The target is a DUF7669 domain-containing protein from Clostridium.

Target sequence (its residues carry no prefix): MSKEYNCRIEVREAAIAVITEKGENSFTPTEIIDYLRNKGTIYSESTIRTHIISRCCKNAPANHGSRYEDFERTDTGSYKVLGI

Starting antibody Fv (heavy H: and light L:, each numbered sequentially): VH: EVHLVESGGALVKPGGSLKLSCAASGFDFSKKVMSWVRQTPDKRLEWVATIMYSGDSSYYPDSVKGQFTISRDNAKNTLYLQMSSLKSEDTAMYYCSISEDLAMAYWGQGTSVTVSS VL: DVLMTQTPLSLPVSLGDQASISCKSSQSVLYLLGLTLLEWYLQKPGQSPKLLVYKVSNRFSGVPDRFSGSGSGTDFTLKISRVEAEDLGTYYCFQANFGTKAFGGGTKLEIK

Predicted structure:
Amino acid sequence: MSKEYNCRIEVREAAIAVITEKGENSFTPTEIIDYLRNKGTIYSESTIRTHIISRCCKNAPANHGSRYEDFERTDTGSYKVLGI
Amino acid sequence: EVHLVESGGALVKPGGSLKLSCAASGFDFSKKVMSWVRQTPDKRLEWVATIMYSGDSSYYPDSVKGQFTISRDNAKNTLYLQMSSLKSEDTAMYYCSISEDLAMAYWGQGTSVTVSS
Amino acid sequence: DVLMTQTPLSLPVSLGDQASISCKSSQSVLYLLGLTLLEWYLQKPGQSPKLLVYKVSNRFSGVPDRFSGSGSGTDFTLKISRVEAEDLGTYYCFQANFGTKAFGGGTKLEIK
């Protein structure tokens, strides 16, 4: 598995955990970063944000690289998990 | 060896305020998501607040949003619930709990809040 | 909002009986990829609730194997294969999927 694919997995698992504790399918990058830092992630805040905002976001502007459809942006700075 | 002790429950008048505490020991407090759950006199259980690791994110059901504030002090291993504008419907036993595997795995003994004129 | 309905409200048994408790959700609790956050708690008289089962069927540490959870979609069941005296109390289901966190109303397991 590539380093970027493993970050995708951690981010998706963190988003599911956050929305579960929240009781609402809505999260921010800051919430995911807090969760993953607590879990001892090797990924930087910048890498995590880029995965949420761009690489894993269905409705992100398509600029470069692979795109996954794990999340959708719902408002400025807010995202939801897709396929649930 | 997980130990949670709630305190601060009291008899209060409608419109009053209370701050509940939950003292934690036997685990790494800063590594746990914490919640408050209340049990009303009819024995129904209701989730009322959750707070994430750093304390920067907290979540509430609509029934208590704007009325209750959950907070934590990771240096003191203590969880708090600030309650304001209390109503008779807020009469309950209040429990703190620890999430593990997204479940409320450990609960304290509870502290009793009675809102009565 | 998701409404969790437990039946029966009271379940009188003799020791050694099998007991079965139902929990129905007003909306499907099943999540894509099979993640279903449906839990069972036992509150013995004078005690706080204790986790028995999480993710539908996983027994929490120290929970005897006479407890088993099952179900999918909207219908979930907790079974006790042979009721013992320490099993008496009130059982609550709880769901944490998608949009609300909600307890069922409880089922009191008591001696006939």
């Amino acid at each position: 598995m590539s380093k970027e694919y493993n970050c995708r997995i951690e981010v998706r698992e963190a988003a599911i955990a956050v929305i579960t504790e929240k009781g609402e399918n809505s999260f921010t990058p800051t919430e995911i970063i807090d969760y993953l830092r607590n879990k001892g992630t090797i990924y930087s805040e910048s890498t995590i944000r880029t995965h949420i905002i761009s690489r894993c976001c269905k409705n992100a502007p398509a600029n470069h690289g692979s795109r996954y459809e794990d999340f959708e942006r719902t408002d400025t700075g807010s995202y939801k998990v897709l396929g649930i | 060896e997980v130990h949670l002790v709630e305190s601060g429950g009291a008899l209060v008048k409608p419109g009053g305020s209370l701050k509940l505490s939950c003292a934690a020991s036997g685990f790494d407090f800063s590594k746990k998501v914490m919640s408050w759950v209340r049990q009303t006199p009819d024995k129904r259980l209701e989730w009322v607040a959750t707070i994430m690791y750093s304390g920067d994110s907290s979540y509430y059901p609509d029934s208590v949003k704007g009325q209750f504030t959950i907070s934590r002090d990771n240096a003191k291993n203590t969880l708090y619930l600030q309650m304001s504008s209390l109503k008779s419907e807020d009469t309950a036993m209040y429990y703190c709990s620890i999430s593990e595997d997204l479940a409320m795995a450990y609960w304290g003994q509870g502290t009793s809040v009675t809102v009565s004129s | 909002d998701v409404l969790m309905t437990q039946t029966p409200l009271s379940l009188p048994v003799s020791l050694g009986d099998q007991a079965s408790i139902s929990c129905k959700s007003s909306q499907s609790v099943l999540y894509l990829l099979g993640l279903t956050l449906l839990e069972w708690y036992l509150q013995k008289p004078g005690q706080s609730p204790k986790l028995l089962v999480y993710k539908v069927s996983n027994r929490f540490s120290g929970v005897p194997d006479r407890f088993s959870g099952s179900g999918s979609g909207t219908d979930f069941t907790l079974k006790i294969s042979r009721v013992e005296a320490e099993d008496l109390g009130t059982y609550y289901c709880f769901q944490a999927n998608f949009g609300t966190k909600a307890f069922g109303g409880g089922t009191k397991l008591e001696i006939k």

All structures and binding outcomes here are predictions, with no experiments behind them.

The first candidate was L:L33D/L:A96K. L:Leu33 had only brushed Arg12, and L:Ala96 Thr20. The pair was predicted to benefit binding and became the parent. L:Asp33 formed a salt bridge with Arg12 and L:Lys96 rested against Thr20, so charge pairing and longer reach may both have helped.

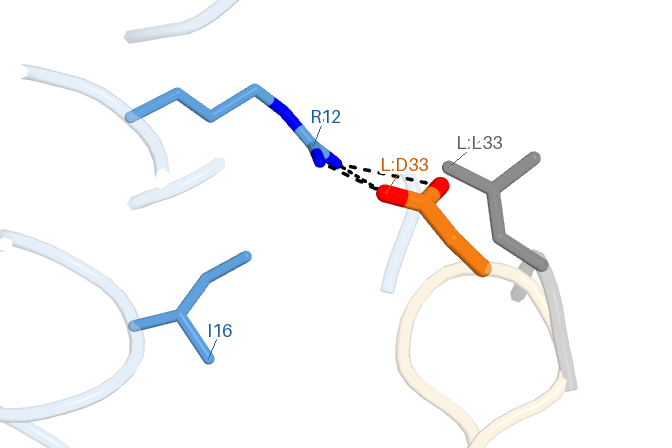
L:L33D beside Arg12 and Ile16, with the old side chain gray, the new one orange and target residues blue. Here and below, any dashes link polar atoms that lie close in one sampled model; a bond that most other predictions lack is treated as absent in the text.

H:S54A/H:S57V replaced a serine hydrogen-bonded to Asp34 and another that grazed Glu31. The complex was predicted to be far less stable, and no reliable pose emerged. Removing hydroxyls beside acidic residues was a plausible cause.

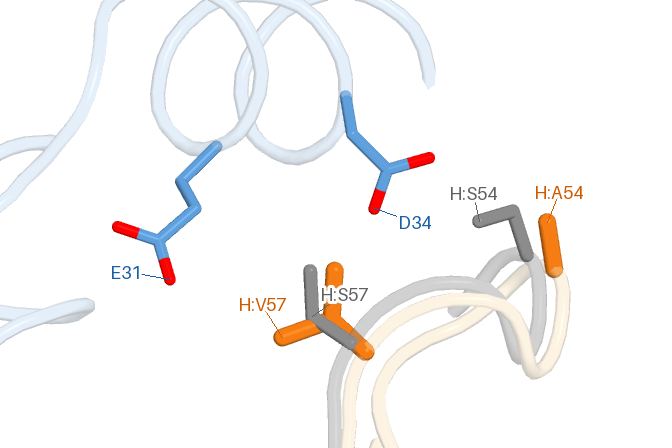
H:S54A/H:S57V with Glu31 and Asp34.

Next came H:Y59E/L:K101S. H:Tyr59 had lain against Glu21 and Lys22 and hydrogen-bonded to Glu31, while L:Lys101 bound Glu21's carboxylate and backbone. The modelled hold loosened greatly, leaving the placement uncertain. Adding an acid and removing a base near these glutamates probably hurt.

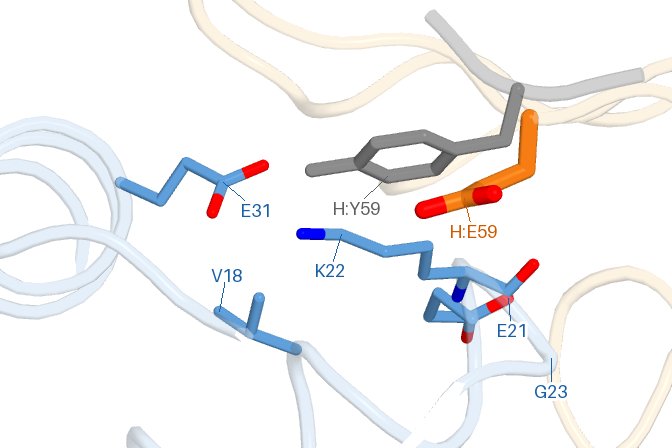
H:Y59E laid onto the parent's pose, near Glu21, Lys22 and Glu31.

L:K96A/L:F98I/L:K101R changed the lysines at Thr20 and Glu21, plus a ring touching Ile19, Glu24, Asn25 and Ile84. Predicted binding was much weaker than the parent's. With no trustworthy pose, the cause stayed open, though keeping the charge at L:101 was not enough.

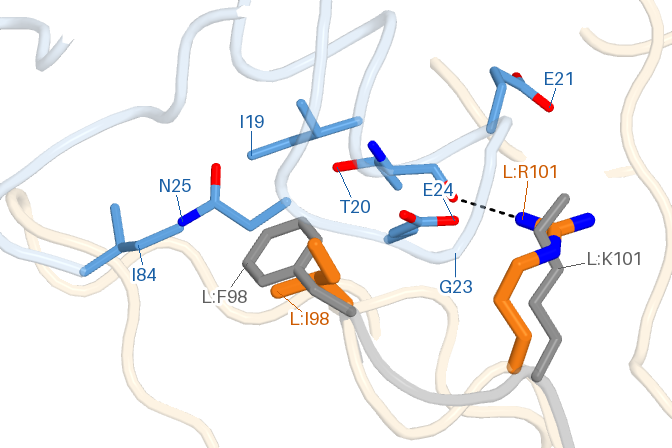
L:F98I/L:K101R near Ile19, Glu21, Asn25 and Ile84.

In H:Y53I/L:Y31F/L:T100Y, the original H:Tyr53 had leaned on Tyr35 and Asn38, while L:Tyr31 skimmed Ile84 and L:Thr100 skimmed Gly23. Computed affinity fell sharply, and the binder found no definite position. Losing the broad H:Tyr53 ring was one possible reason.

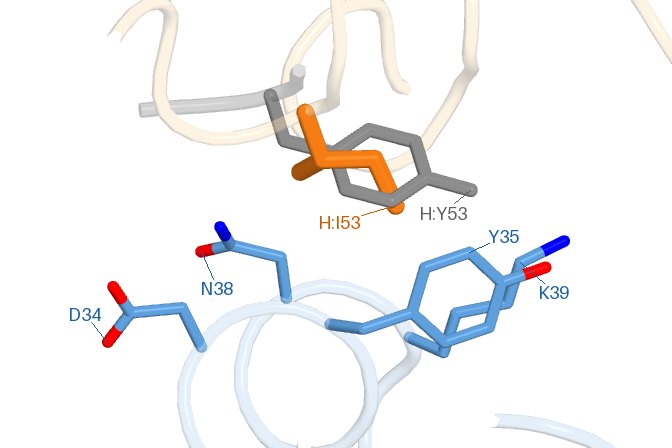
H:Y53I with Asp34, Tyr35, Asn38 and Lys39.

H:S54K/H:S99R/L:D33L altered the hydrogen bond to Asp34, a faint contact with Glu21 and the Arg12 salt bridge. This candidate was predicted to hold far more loosely. H:Arg99 paired with Glu21 and L:Leu33 met Arg12, Ile16 and Val81, but H:Lys54 hardly reached Asp34, and H:Ser30 and H:Lys31 lost their hydrogen bonds to Asn38. The losses apparently outweighed the gains.

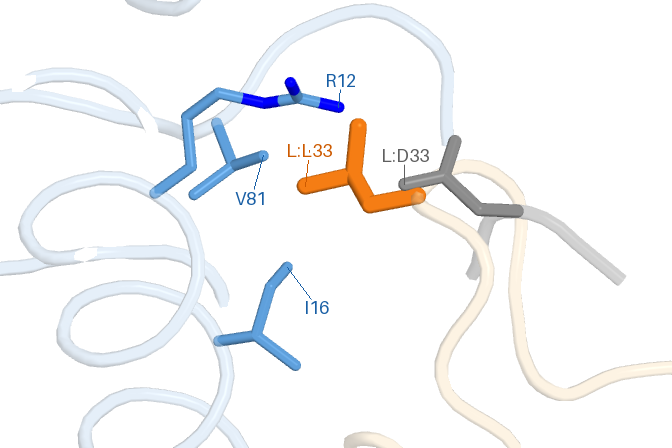
L:D33L among Arg12, Ile16 and Val81.

H:S54K/L:G99N replaced the same serine and a glycine whose backbone bonded to Gly23. It was predicted to be very harmful. H:Lys54 did form a salt bridge with Asp34, but the hydrogen bonds to Asn38 and Gly23 disappeared. Either larger side chain may have displaced its loop.

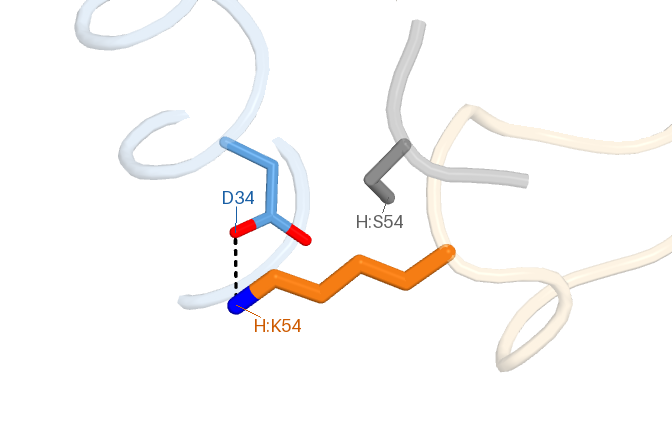
H:S54K beside Asp34.

Before H:S99K/H:L102F, H:Ser99 had only grazed Glu21, and H:Leu102 sat against Ala17 and Thr20. The complex was computed to be more stable, making this the new parent. H:Lys99 took over the Glu21 salt bridge from L:Lys101, and H:Phe102 covered Ala17, Thr20 and Glu21. A well-placed charge and fuller coverage of the helix probably contributed.

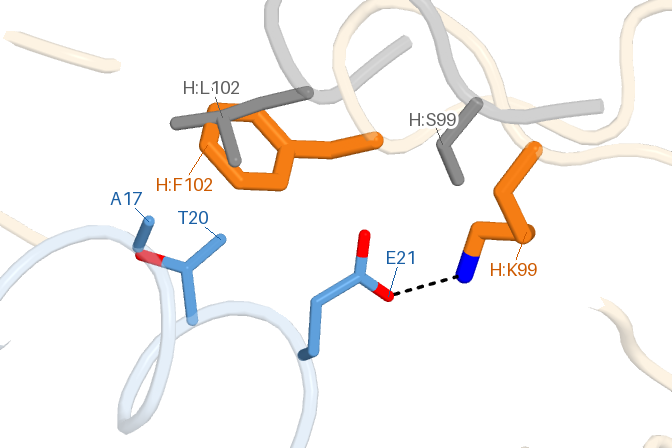
H:S99K/H:L102F with Ala17, Thr20 and Glu21.

H:Y53R/L:D33L removed the ring against Tyr35 and Asn38 and the acid paired with Arg12. The predicted grip loosened drastically, without a dependable pose. Besides breaking the salt bridge, this brought a positive charge near Lys39, which may have been unfavorable.

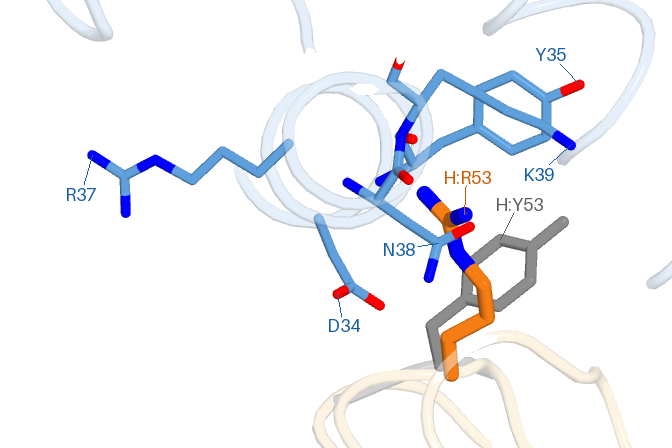
H:Y53R laid onto the parent's pose, near Tyr35, Asn38 and Lys39.

H:S30T/L:N97L changed a serine bonded to Asn38 through the backbone and an asparagine just reaching Gly23. Modelled binding was about as strong as in the parent, which was kept. Both contacts persisted, and H:Tyr53 gained a hydrogen bond to Lys39. Neither replaced side chain seemed to contribute much.

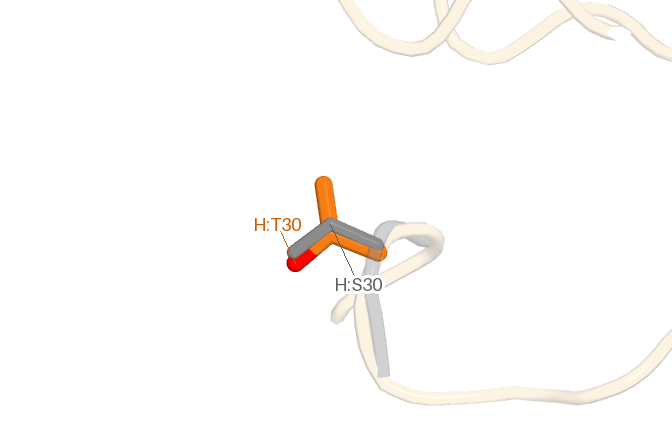
H:S30T, with no target residue close enough to draw.

With H:S54E/L:L37A, the residues replaced were the serine bonded to Asp34, by both side chain and backbone, and a leucine lightly touching Thr20. Predicted affinity dropped steeply, and no convincing pose remained. Repulsion between H:Glu54 and Asp34 may have compounded the loss of the serine.

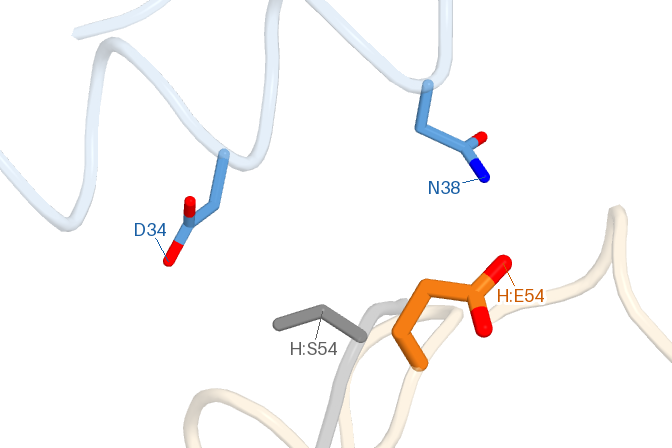
H:S54E near Asp34 and Asn38.

H:Y53S/H:S57K exchanged the ring on Tyr35 and Asn38 and the serine at the edge of Glu31. The binder was expected to hold much less tightly than the parent, and its position was unresolved. Like isoleucine and arginine, serine probably could not substitute for the ring, though H:Lys57 may have shared the blame.

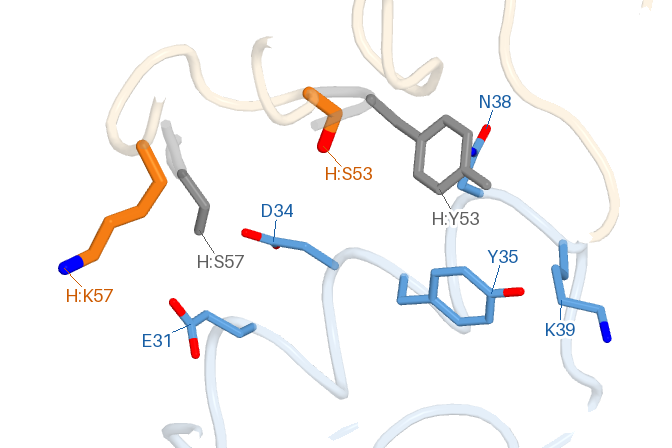
H:Y53S/H:S57K near Glu31, Tyr35 and Asn38.

H:Y59L/H:F102W replaced the tyrosine spanning Glu21, Lys22 and Glu31 and the phenylalanine over Ala17, Thr20 and Glu21. The effect on predicted binding was harmful. In a changed pose, H:Leu59 merely brushed Thr20, while H:Trp102 met Glu21 and bonded to the Lys22 backbone. Losing the Glu31 hydrogen bond or adding bulk could have prompted the shift.

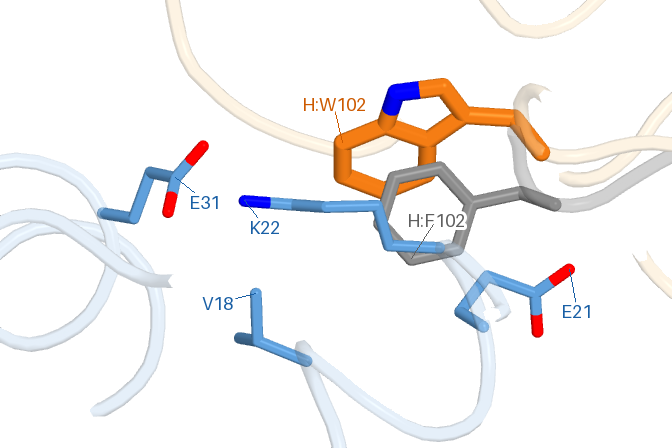
H:F102W near Glu21, Lys22 and Glu31, with the parent laid onto the new pose.

H:K31L/H:S54R/L:K101E changed residues hydrogen-bonded to the Asn38 backbone, Asp34 and the Glu21 backbone, respectively. The modelled complex was far less stable. H:Arg54 paired with Asp34, but the hydrogen bonds to Asn38 were lost, as was H:Tyr59's to Glu31. L:Glu101 also sat close to Glu21, where repulsion was likely.

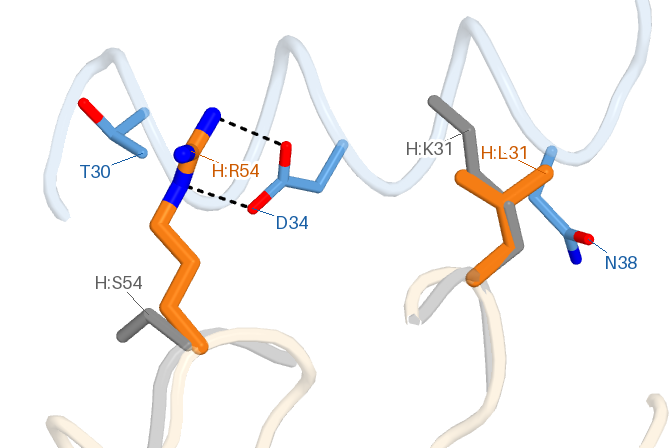
H:K31L/H:S54R with Thr30, Asp34 and Asn38, the parent laid onto the new pose.

H:F102L/L:D33N undid the ring over Ala17, Thr20 and Glu21 and neutralized Arg12's partner. The computed hold loosened. H:Leu102 reached the same residues, whereas L:Asn33 scarcely met Arg12. That pointed toward the missing charge, although the smaller leucine may also have mattered.

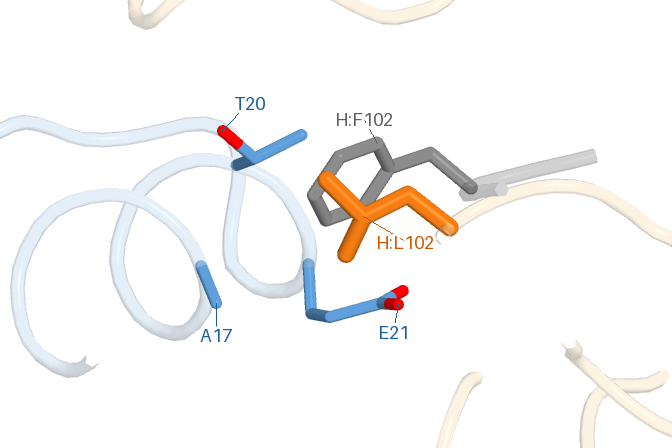
H:F102L against Ala17, Thr20 and Glu21.

Then came L:Y31K/L:L37I/L:F98Q. L:Tyr31 had bonded to the Ile19 backbone and touched Thr20, L:Leu37 had grazed Thr20, and L:Phe98 had contacted Ile19, Gly23, Glu24, Asn25 and Ile84. Predicted binding was stronger, and this became the parent. L:Lys31 and L:Gln98 made no lasting target contact, while L:Ile37 settled against Thr20 and H:Tyr53 gained contact with Asp34, including a backbone hydrogen bond. The binder may have seated better, but the contacts did not clearly explain the gain.

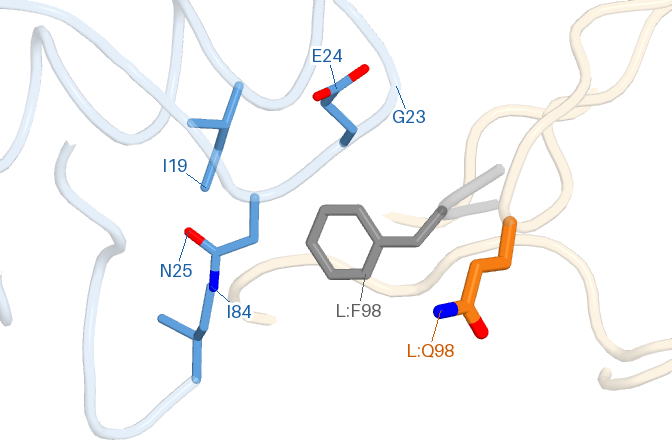
L:F98Q near Ile19, Glu24, Asn25 and Ile84.

H:S54K/H:K99T replaced the partners of Asp34 and Glu21. Expected affinity fell a long way. H:Lys54 found no stable contact, H:Thr99 hardly reached Glu21, H:Tyr53 came off Asp34, and H:Asp56 ended up near that like charge. Both acidic anchors seemed to have been weakened.

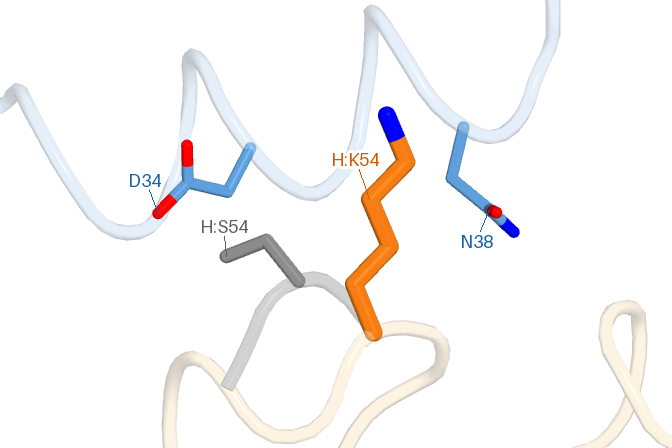
H:S54K near Asp34 and Asn38.

In H:T50R/L:L32S, the threonine had rested against Glu21 and the leucine against Ile19 and Thr20. The binder was predicted to hold far more loosely than the parent. H:Arg50 bridged to Glu21 and touched Lys22, but L:Ser32 lost contact, as did H:Val33 with Glu21 and H:Tyr59 with Lys22. Crowding and lost hydrophobic contact were both plausible causes.

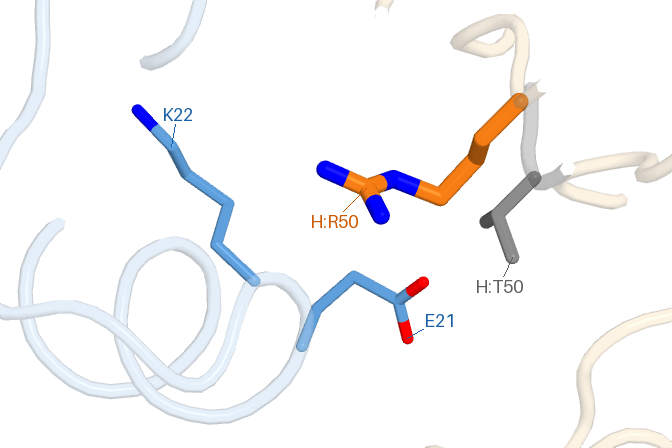
H:T50R with Glu21 and Lys22.

The best design carried H:S99K/H:L102F and L:Y31K/L:L33D/L:L37I/L:A96K/L:F98Q. It was predicted to bind far better than the start, with a confidently modelled interface.

Final sequence: VH: EVHLVESGGALVKPGGSLKLSCAASGFDFSKKVMSWVRQTPDKRLEWVATIMYSGDSSYYPDSVKGQFTISRDNAKNTLYLQMSSLKSEDTAMYYCSIKEDFAMAYWGQGTSVTVSS VL: DVLMTQTPLSLPVSLGDQASISCKSSQSVLKLDGLTILEWYLQKPGQSPKLLVYKVSNRFSGVPDRFSGSGSGTDFTLKISRVEAEDLGTYYCFQKNQGTKAFGGGTKLEIK

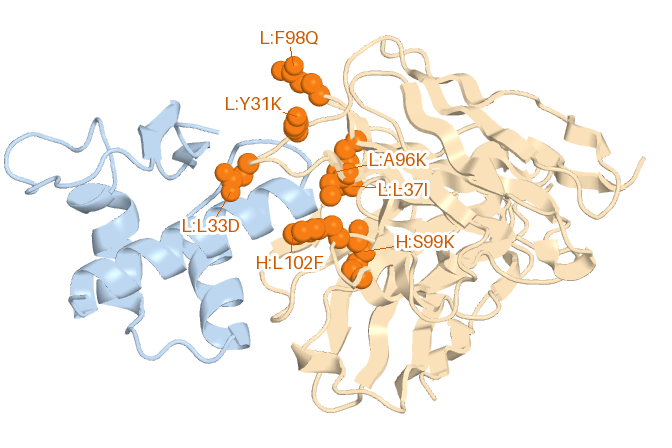
The final complex, with the target pale blue, the binder pale orange and side chains that differ from the start as orange spheres.

Every candidate combined replacements, so single-position preferences remained inferences. The predictions favored an aspartate at L:33 for Arg12 and a lysine at H:99 for Glu21, with lysines at L:96 and L:101 bonding to the backbone from Thr20 to Lys22. Around Ala17, Ile19 and Thr20, they favored hydrophobic cover from H:Phe102, L:Leu32 and L:Ile37. The helix running from Glu31 to Lys39 suited hydroxyl-bearing residues: H:Tyr59 for Glu31, a small H:Ser54 for Asp34 and the H:Tyr53 ring against Tyr35 and Asn38. Aromatic rings at L:31 and L:98 appeared dispensable.

The predictions argued against replacing H:Tyr53, H:Ser54, H:Tyr59 or L:Lys101, neutralizing L:Asp33, and putting acids beside Glu21, Glu31 or Asp34. They also disfavored candidates with long basic side chains at H:50 or H:54, where even a new salt bridge came with the loss of neighboring contacts.